The target is a bacterial SMI1/KNR4 family protein.

Target sequence: MIPTYWRNFITVNDIIGCDFEVSEEDDLSQLGADMRIMSIEQCISEATECYPGIVALKEGYVPVAMCLAGSGDYYYIKTTEGENGSLYRVYHDAVDGNHIASSGIEKVLNRYVSLL

Starting minibinder sequence: MRIRRRDDRDRSRAVVAIRDAGGRRRRVRLLREAEIVRTPNAITTVYLLRDVDTGELFLYTVTRYLLRPQ

Predicted complex (target, then binder):
């Protein structure tokens, strides 16, 4: 399930399908990020039909943006953190058995609202 | 902090670091998706990347696995 506060964030700000860049300097993991905000339908598909989303969902991570950087590593929020939560990168190969490897998740922004 | 909303007409992608097969950090720019291959259980995308420090062009392959039955 995609939380209501995220649904409101993307609709109120009209950012579905919009691209955002985070420089290497500003990305907390120092990699940089290049993303496109997904529609709710796309988020649900990534969370229920594809890895790592299927496993990440069990740990409270839901995918919210696709990767445009050529690494295939989509961007997620952690639902337990709520509307003041962080933005994460989850590596496409992060699944280790039934969980997401700790090395497979990196924080990009302390607060996802900083996209604005 | 600098986060930039990209204009649809700007075709260059951001410089982003990736990790190659040896775990080495490479700074790259995505030039294009070169190929997408779909099998019943996976989507494999081949990206054309430029290493911005060396100028090298290379292909980078990402496989994403699907849950759905055949």
């Amino acid at each position: 399930m995609i939380p209501t506060y995220w649904r409101n964030f993307i609709t109120v700000n009209d950012i579905i399908g919009c691209d955002f860049e985070v420089s290497e300097e500003d990305d907390l993991s120092q990699l940089g990020a290049d993303m496109r905000i997904m529609s709710i339908e796309q988020c649900i598909s990534e969370a229920t039909e594809c890895y790592p989303g299927i496993v990440a969902l069990k740990e409270g991570y839901v995918p919210v943006a696709m990767c445009l950087a050529g690494s295939g590593d989509y961007y997620y929020i952690k639902t337990t953190e709520g509307e003041n939560g962080s933005l994460y990168r989850v590596y496409h190969d992060a699944v280790d058995g039934n969980h997401i490897a700790s090395s497979g998740i990196e924080k990009v922004l302390n607060r996802y609202v900083s996209l604005l | 902090m600098r986060i930039r909303r990209r204009d649809d007409r700007d075709r260059s992608r951001a410089v982003v670091a990736i990790r190659d097969a040896g775990g080495r950090r490479r700074r790259v720019r995505l030039l294009r998706e070169a190929e997408i291959v779909r099998t019943p259980n996976a989507i494999t995308t081949v990206y054309l990347l430029r290493d911005v420090d060396t100028g090298e062009l290379f292909l980078y392959t990402v496989t994403r696995y699907l849950l759905r039955p055949q």

All structures and binding changes here are computed from models of the interface, and none is measured.

## Round 1

Binding is examined for V to R at position 16, D to E at position 53 and Y to R at position 65, and the prediction is a large loss relative to the starting design, our initial reference. The variant has no reliable pose. In the reference, binder V16, on strand 2, rests against target G32, A33 and A69, while binder Y65 pairs backbones with target Y51 and packs against it. Binder D53 has no steady contact. Long, charged arginines plausibly suit neither packing site.

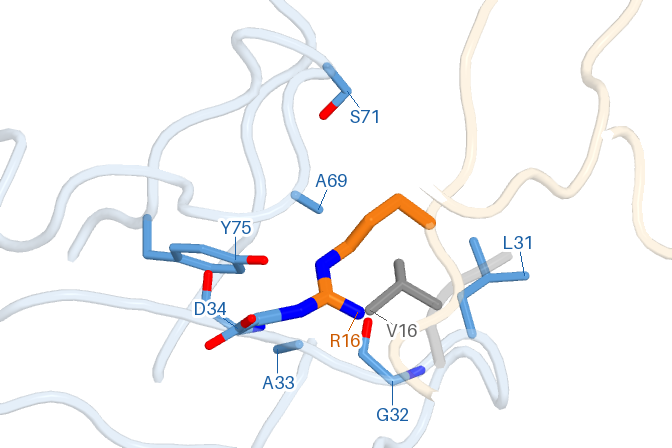
V to R at position 16 near target G32, A33 and A69, with the old side chain gray, the new one orange and target residues blue. Only one of the repeated predictions is pictured each time, with dashes for its possible hydrogen bonds; the text counts only contacts that most of the models share.

## Round 2

Consider A to P at position 14, L to I at position 57 and Y to N at position 60. Predicted affinity is raised, and this becomes the reference. Binder P14 keeps alanine's packing on target E21 and D34, gives up a backbone hydrogen bond to D34, and may stiffen its loop. On binder strand 5, N60 hydrogen bonds to the backbone of target G70, which tyrosine only grazed, while I57 stays off the interface. Binder I18 and R19 also gain packing on target S71 and Y91, respectively. No single replacement can take the credit.

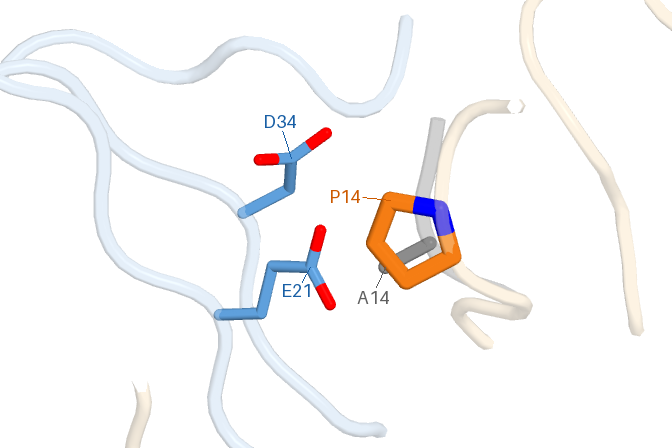
A to P at position 14, beside target E21 and D34.

## Round 3

Changing L to I at position 66 and L to T at position 67 is expected to leave binding about as is, so the reference stays. In this binder loop, I66 still packs on target C50. Binder T67 trades packing on target E49 and I54 for Y51, but keeps the backbone hydrogen bond with E49. The side chains here seem to have some latitude.

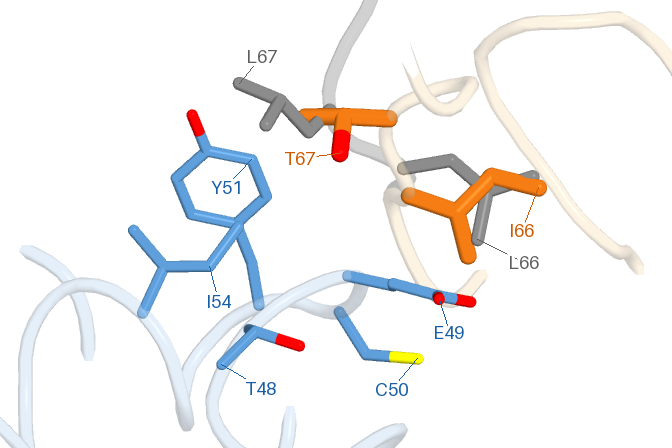
L to I at position 66 and L to T at position 67, near target E49, C50, Y51 and I54.

## Round 4

For R to Y at position 6 and V to T at position 16, the predicted result is a loss relative to the reference. Binder Y6 keeps the backbone pairing with target D19 but cannot form arginine's salt bridges to D19, E21 and D34. Binder T16 retains valine's packing and adds a hydrogen bond to the backbone of target A69. Losing a positive charge beside that acidic cluster is a likely cost, though burying a polar threonine may contribute.

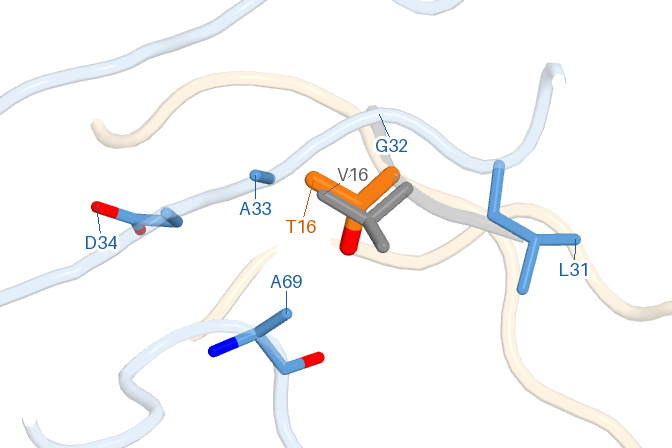
V to T at position 16, near target G32, A33 and A69.

## Round 5

Take A to R at position 17 and L to R at position 49. Modelled affinity falls far below the reference. Binder R17 keeps the backbone pairing with target L31 and adds a salt bridge to E24. Binder R49 hydrogen bonds to the backbone of target A69 and G70, which leucine hardly reached. However, binder V16 loses its packing on target A33, and binder I18 loses target S71. The bulky arginines may be unseating strand 2 despite their new bonds.

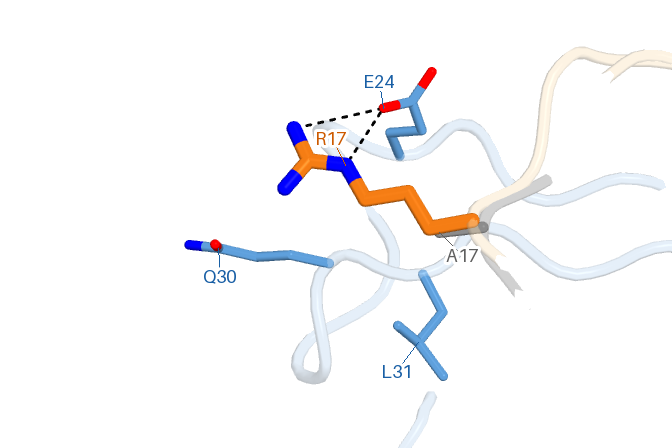
A to R at position 17, near target E24, Q30 and L31.

## Round 6

Replacing V with A at position 62 and T with D at position 63 is predicted to leave binding roughly unchanged, and the reference is kept. On binder strand 5, A62 stays against target H92 and swaps S71 for G72. Position 63 only brushes H92 either way. Binder L67 loses its hold on target E49 while binder I43 gains packing on target C50, so the shifts may offset each other.

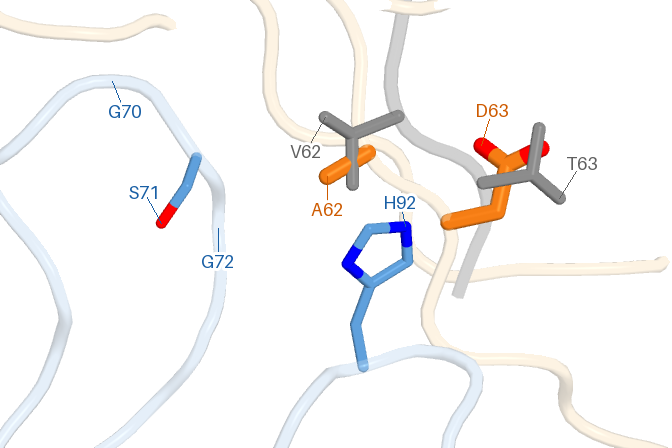
V to A at position 62 and T to D at position 63, near target S71, G72 and H92.

## Round 7

With R to H at position 4, R to L at position 19 and R to L at position 64, the computed result is a large loss against the reference. No dependable pose emerges. In the reference, binder R4 forms a salt bridge with target E21, binder R19 packs on target Y91, and binder R64 forms a salt bridge with target E46. Removing so much positive charge probably hurts against this acidic surface.

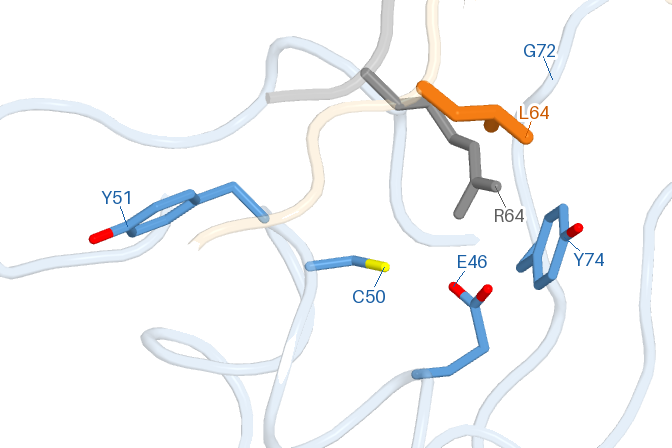
R to L at position 64, with the variant laid onto the earlier design's pose, near target E46, C50 and Y74.

## Round 8

Consider R to W at position 4, R to K at position 5 and D to K at position 8. Predicted affinity is neither clearly raised nor lowered, so the reference stands. On binder strand 1, W4 loses the salt bridge to target E21 but keeps the backbone pairing, and K5 packs on target C18 and F20 as arginine did. Binder K8 removes a negative charge near target D19. Either the salt bridge is dispensable or relieving that repulsion compensates.

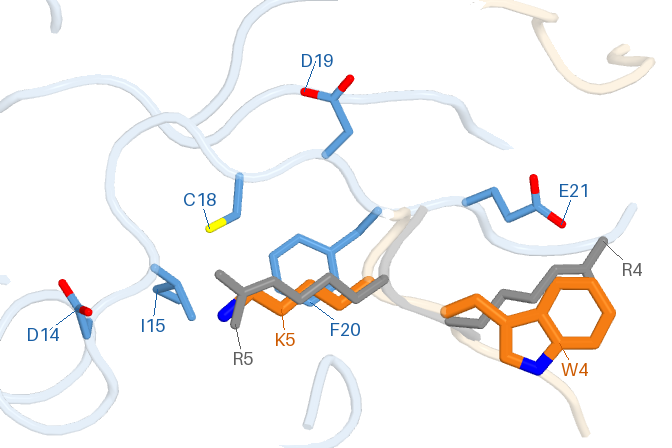
R to W at position 4 and R to K at position 5, near target C18, F20 and E21.

## Round 9

Changing V to E at position 16 and R to I at position 64 is expected to weaken binding greatly relative to the reference. The model cannot place this variant with confidence. Glutamate brings charge to the small, nonpolar patch around target A33 and A69, and isoleucine cannot form a salt bridge with target E46. Either could be responsible.

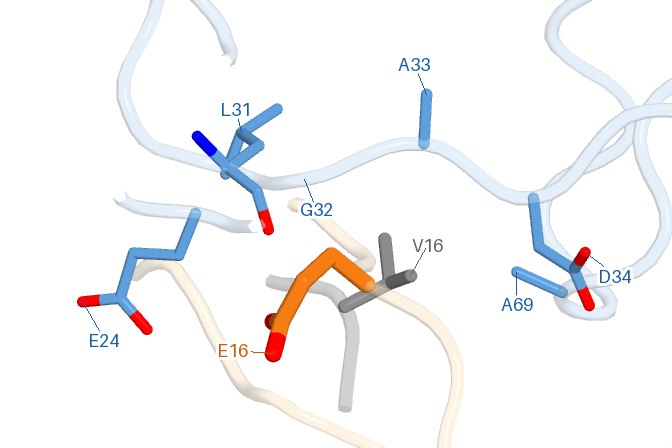
V to E at position 16, near target G32, A33, D34 and A69.

## Round 10

Binding is examined for V to E at position 16 and L to P at position 67, and the prediction is a large loss relative to the reference. Binder E16 hydrogen bonds to the backbone of target A33 but sits close to the like charges of E21 and D34. Binder R13 also loses its salt bridge to target D34. Binder P67 has no amide hydrogen, and the backbone bond with target E49 disappears. Repulsion and lost pairing may both matter.

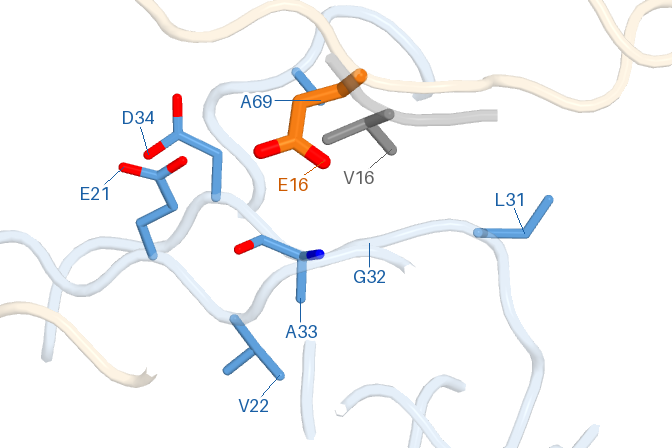
V to E at position 16, near target E21, A33, D34 and A69.

## Round 11

Take V to K at position 16 and Y to L at position 47. Predicted affinity drops far below the reference, with no trustworthy pose. Binder Y47, on strand 4, normally lies against target G70, and leucine may cover that flat spot less well. Lysine's charge suits the nearby target acids, so its length or the cost of burying it could be the problem at position 16.

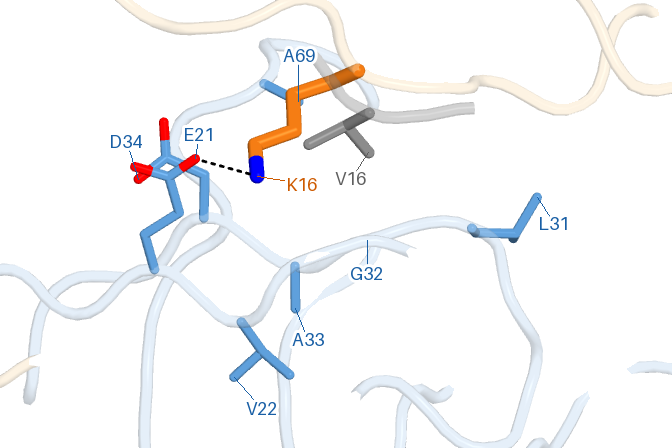
V to K at position 16, near target E21, G32, A33, D34 and A69.

## Round 12

Replacing S with E at position 12 and I with K at position 36 is expected to improve binding, and both go into the new reference. Neither binder position, in a loop and on strand 3 respectively, touches the target steadily before or after. The contacts do not explain this gain.

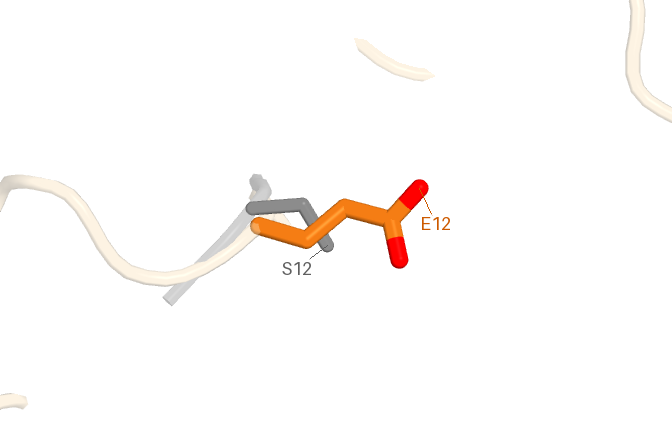
S to E at position 12, with no target residue close enough to draw.

## Round 13

For R to H at position 2, R to M at position 11 and R to L at position 64, the modelled result is a large loss against the reference. Binder H2 keeps its backbone hydrogen bond to target D26, and M11 loses only a glancing contact with target E21. Binder L64 loses both the salt bridge to target E46 and the packing on Y74. That makes position 64 the leading suspect, although all three replacements remove positive charge.

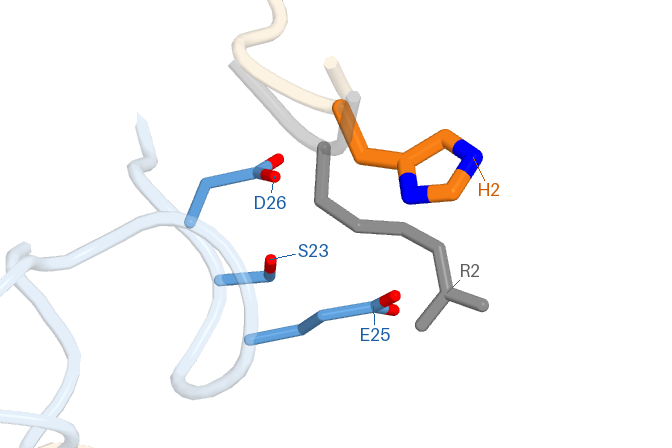
R to H at position 2, near target S23, E25 and D26.

## Round 14

Consider V to I at position 16 and R to E at position 64. Computed affinity is sharply lowered relative to the reference, and the pose is uncertain. Binder E64 would put a negative charge where arginine paired with target E46. Isoleucine is only slightly larger than valine and might crowd target A33 and A69, but the charge reversal could account for the loss alone.

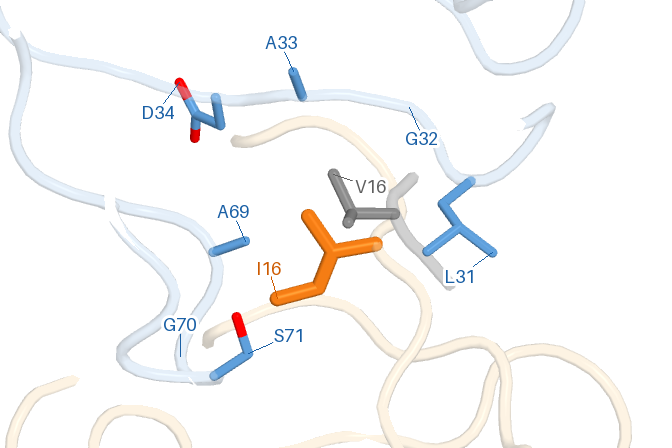
V to I at position 16, with the variant laid onto the earlier design's pose, near target G32, A33 and A69.

## Round 15

Changing M to G at position 1 and L to N at position 49 is predicted to improve binding, making this the reference. The binder's first residue only skims target D26 before and S23, E25 and D26 after. Binder N49 grazes target G70, much as leucine did, and binder L30 gains packing on target A69. Trimming nonpolar side chains at the rim may help the binder settle, but the contacts offer little evidence.

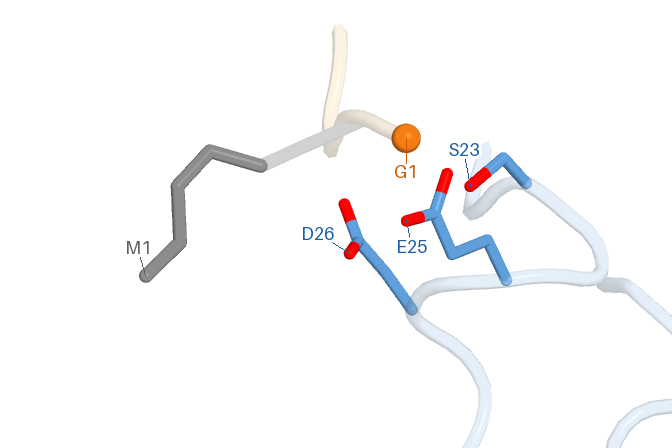
M to G at position 1, with the old binder laid onto the new pose, near target S23, E25 and D26.

## Round 16

With P to A at position 14 and V to E at position 16, the prediction is a large loss relative to the reference. Binder A14 packs on target E21 and D34 as proline did. Binder E16 leaves target G32 and finds a hydrogen bond to Y75 and a salt bridge to R89, while binder A17 loses its backbone pairing with target L31. The glutamate may reach its new partners by pulling strand 2 out of place.

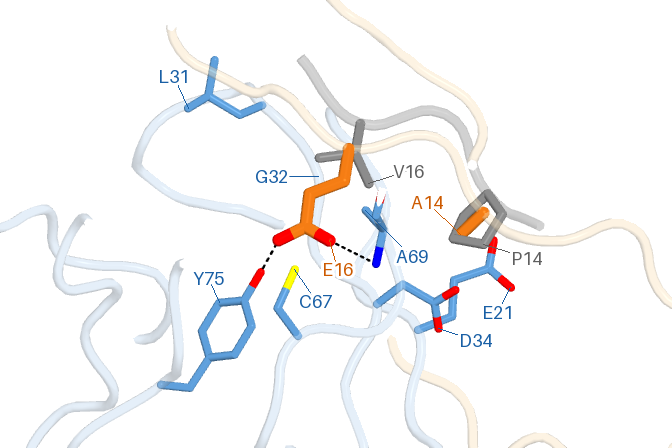
P to A at position 14 and V to E at position 16, near target E21, L31, D34 and Y75.

## Round 17

Take N to D at position 41, T to R at position 45 and V to T at position 46. Predicted affinity is lowered, so the reference stays. None of these binder positions, in strand 4 and the loop before it, contacts the target steadily in either design. The contacts leave the loss unexplained, though an effect on the binder's own fold is possible.

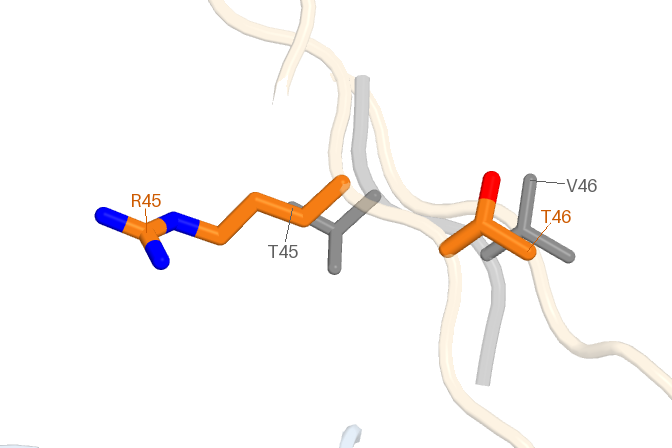
T to R at position 45 and V to T at position 46, with no target residue close enough to draw.

## Round 18

Replacing V with L at position 16, Y with S at position 47 and R with K at position 64 is expected to weaken binding greatly against the reference. Binder L16 shifts from target G32 toward D34. Binder S47 trades ring packing on target G70 for a hydrogen bond to the backbone of A69. Binder K64 keeps the salt bridge to target E46 but packs on C50 instead of Y74, and binder L66 and L67 lose packing on target C50 and E49. Preserving charge and greasiness seems insufficient when shapes change.

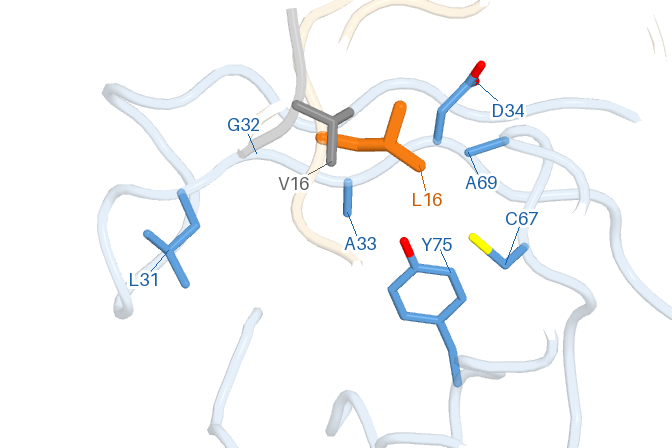
V to L at position 16, near target G32, A33, D34 and A69.

## What the predictions favor

The best design is the round 15 reference, which carries the replacements from rounds 2, 12 and 15. It has a confidently modelled interface and is predicted to bind far better than the start.

Final sequence: GRIRRRDDRDRERPVVAIRDAGGRRRRVRLLREAEKVRTPNAITTVYLNRDVDTGEIFLNTVTRYLLRPQ

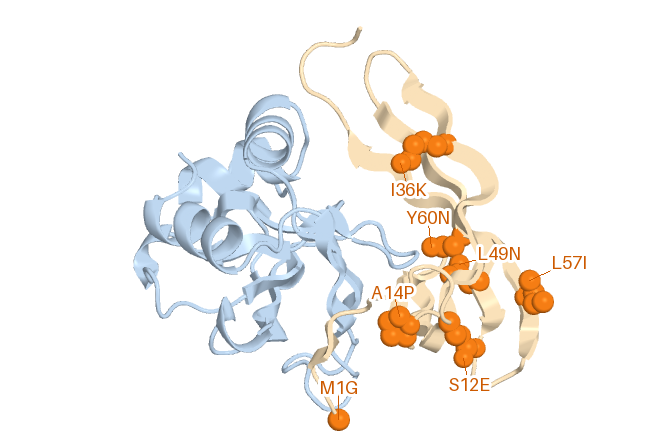
The whole final complex, with the target pale blue, the binder pale orange and side chains that differ from the start as orange spheres.

The predictions favor valine at binder position 16, against target G32, A33 and A69, and arginine at binder position 64, reaching target E46 and Y74. Every variant that changes either does worse, though always alongside other replacements. They also favor binder R6 beside target D19, E21 and D34, a small binder residue at 17 against target L31, and the ring of binder Y47 on target G70. Binder I3, never varied, supplies nonpolar packing on target V22, L109 and L115.

Backbone pairing joins binder positions 4, 6, 17, 65 and 67 to target E21, D19, L31, Y51 and E49, respectively. Side chains at binder positions 4, 5, 62, 63, 66 and 67 show some freedom. The modelled results argue against charge or extra bulk at 16, losing arginine at 6 or 64, paired arginines at 17 and 49, and proline at 67. New polar bonds are not expected to pay off when they displace existing packing or backbone pairing.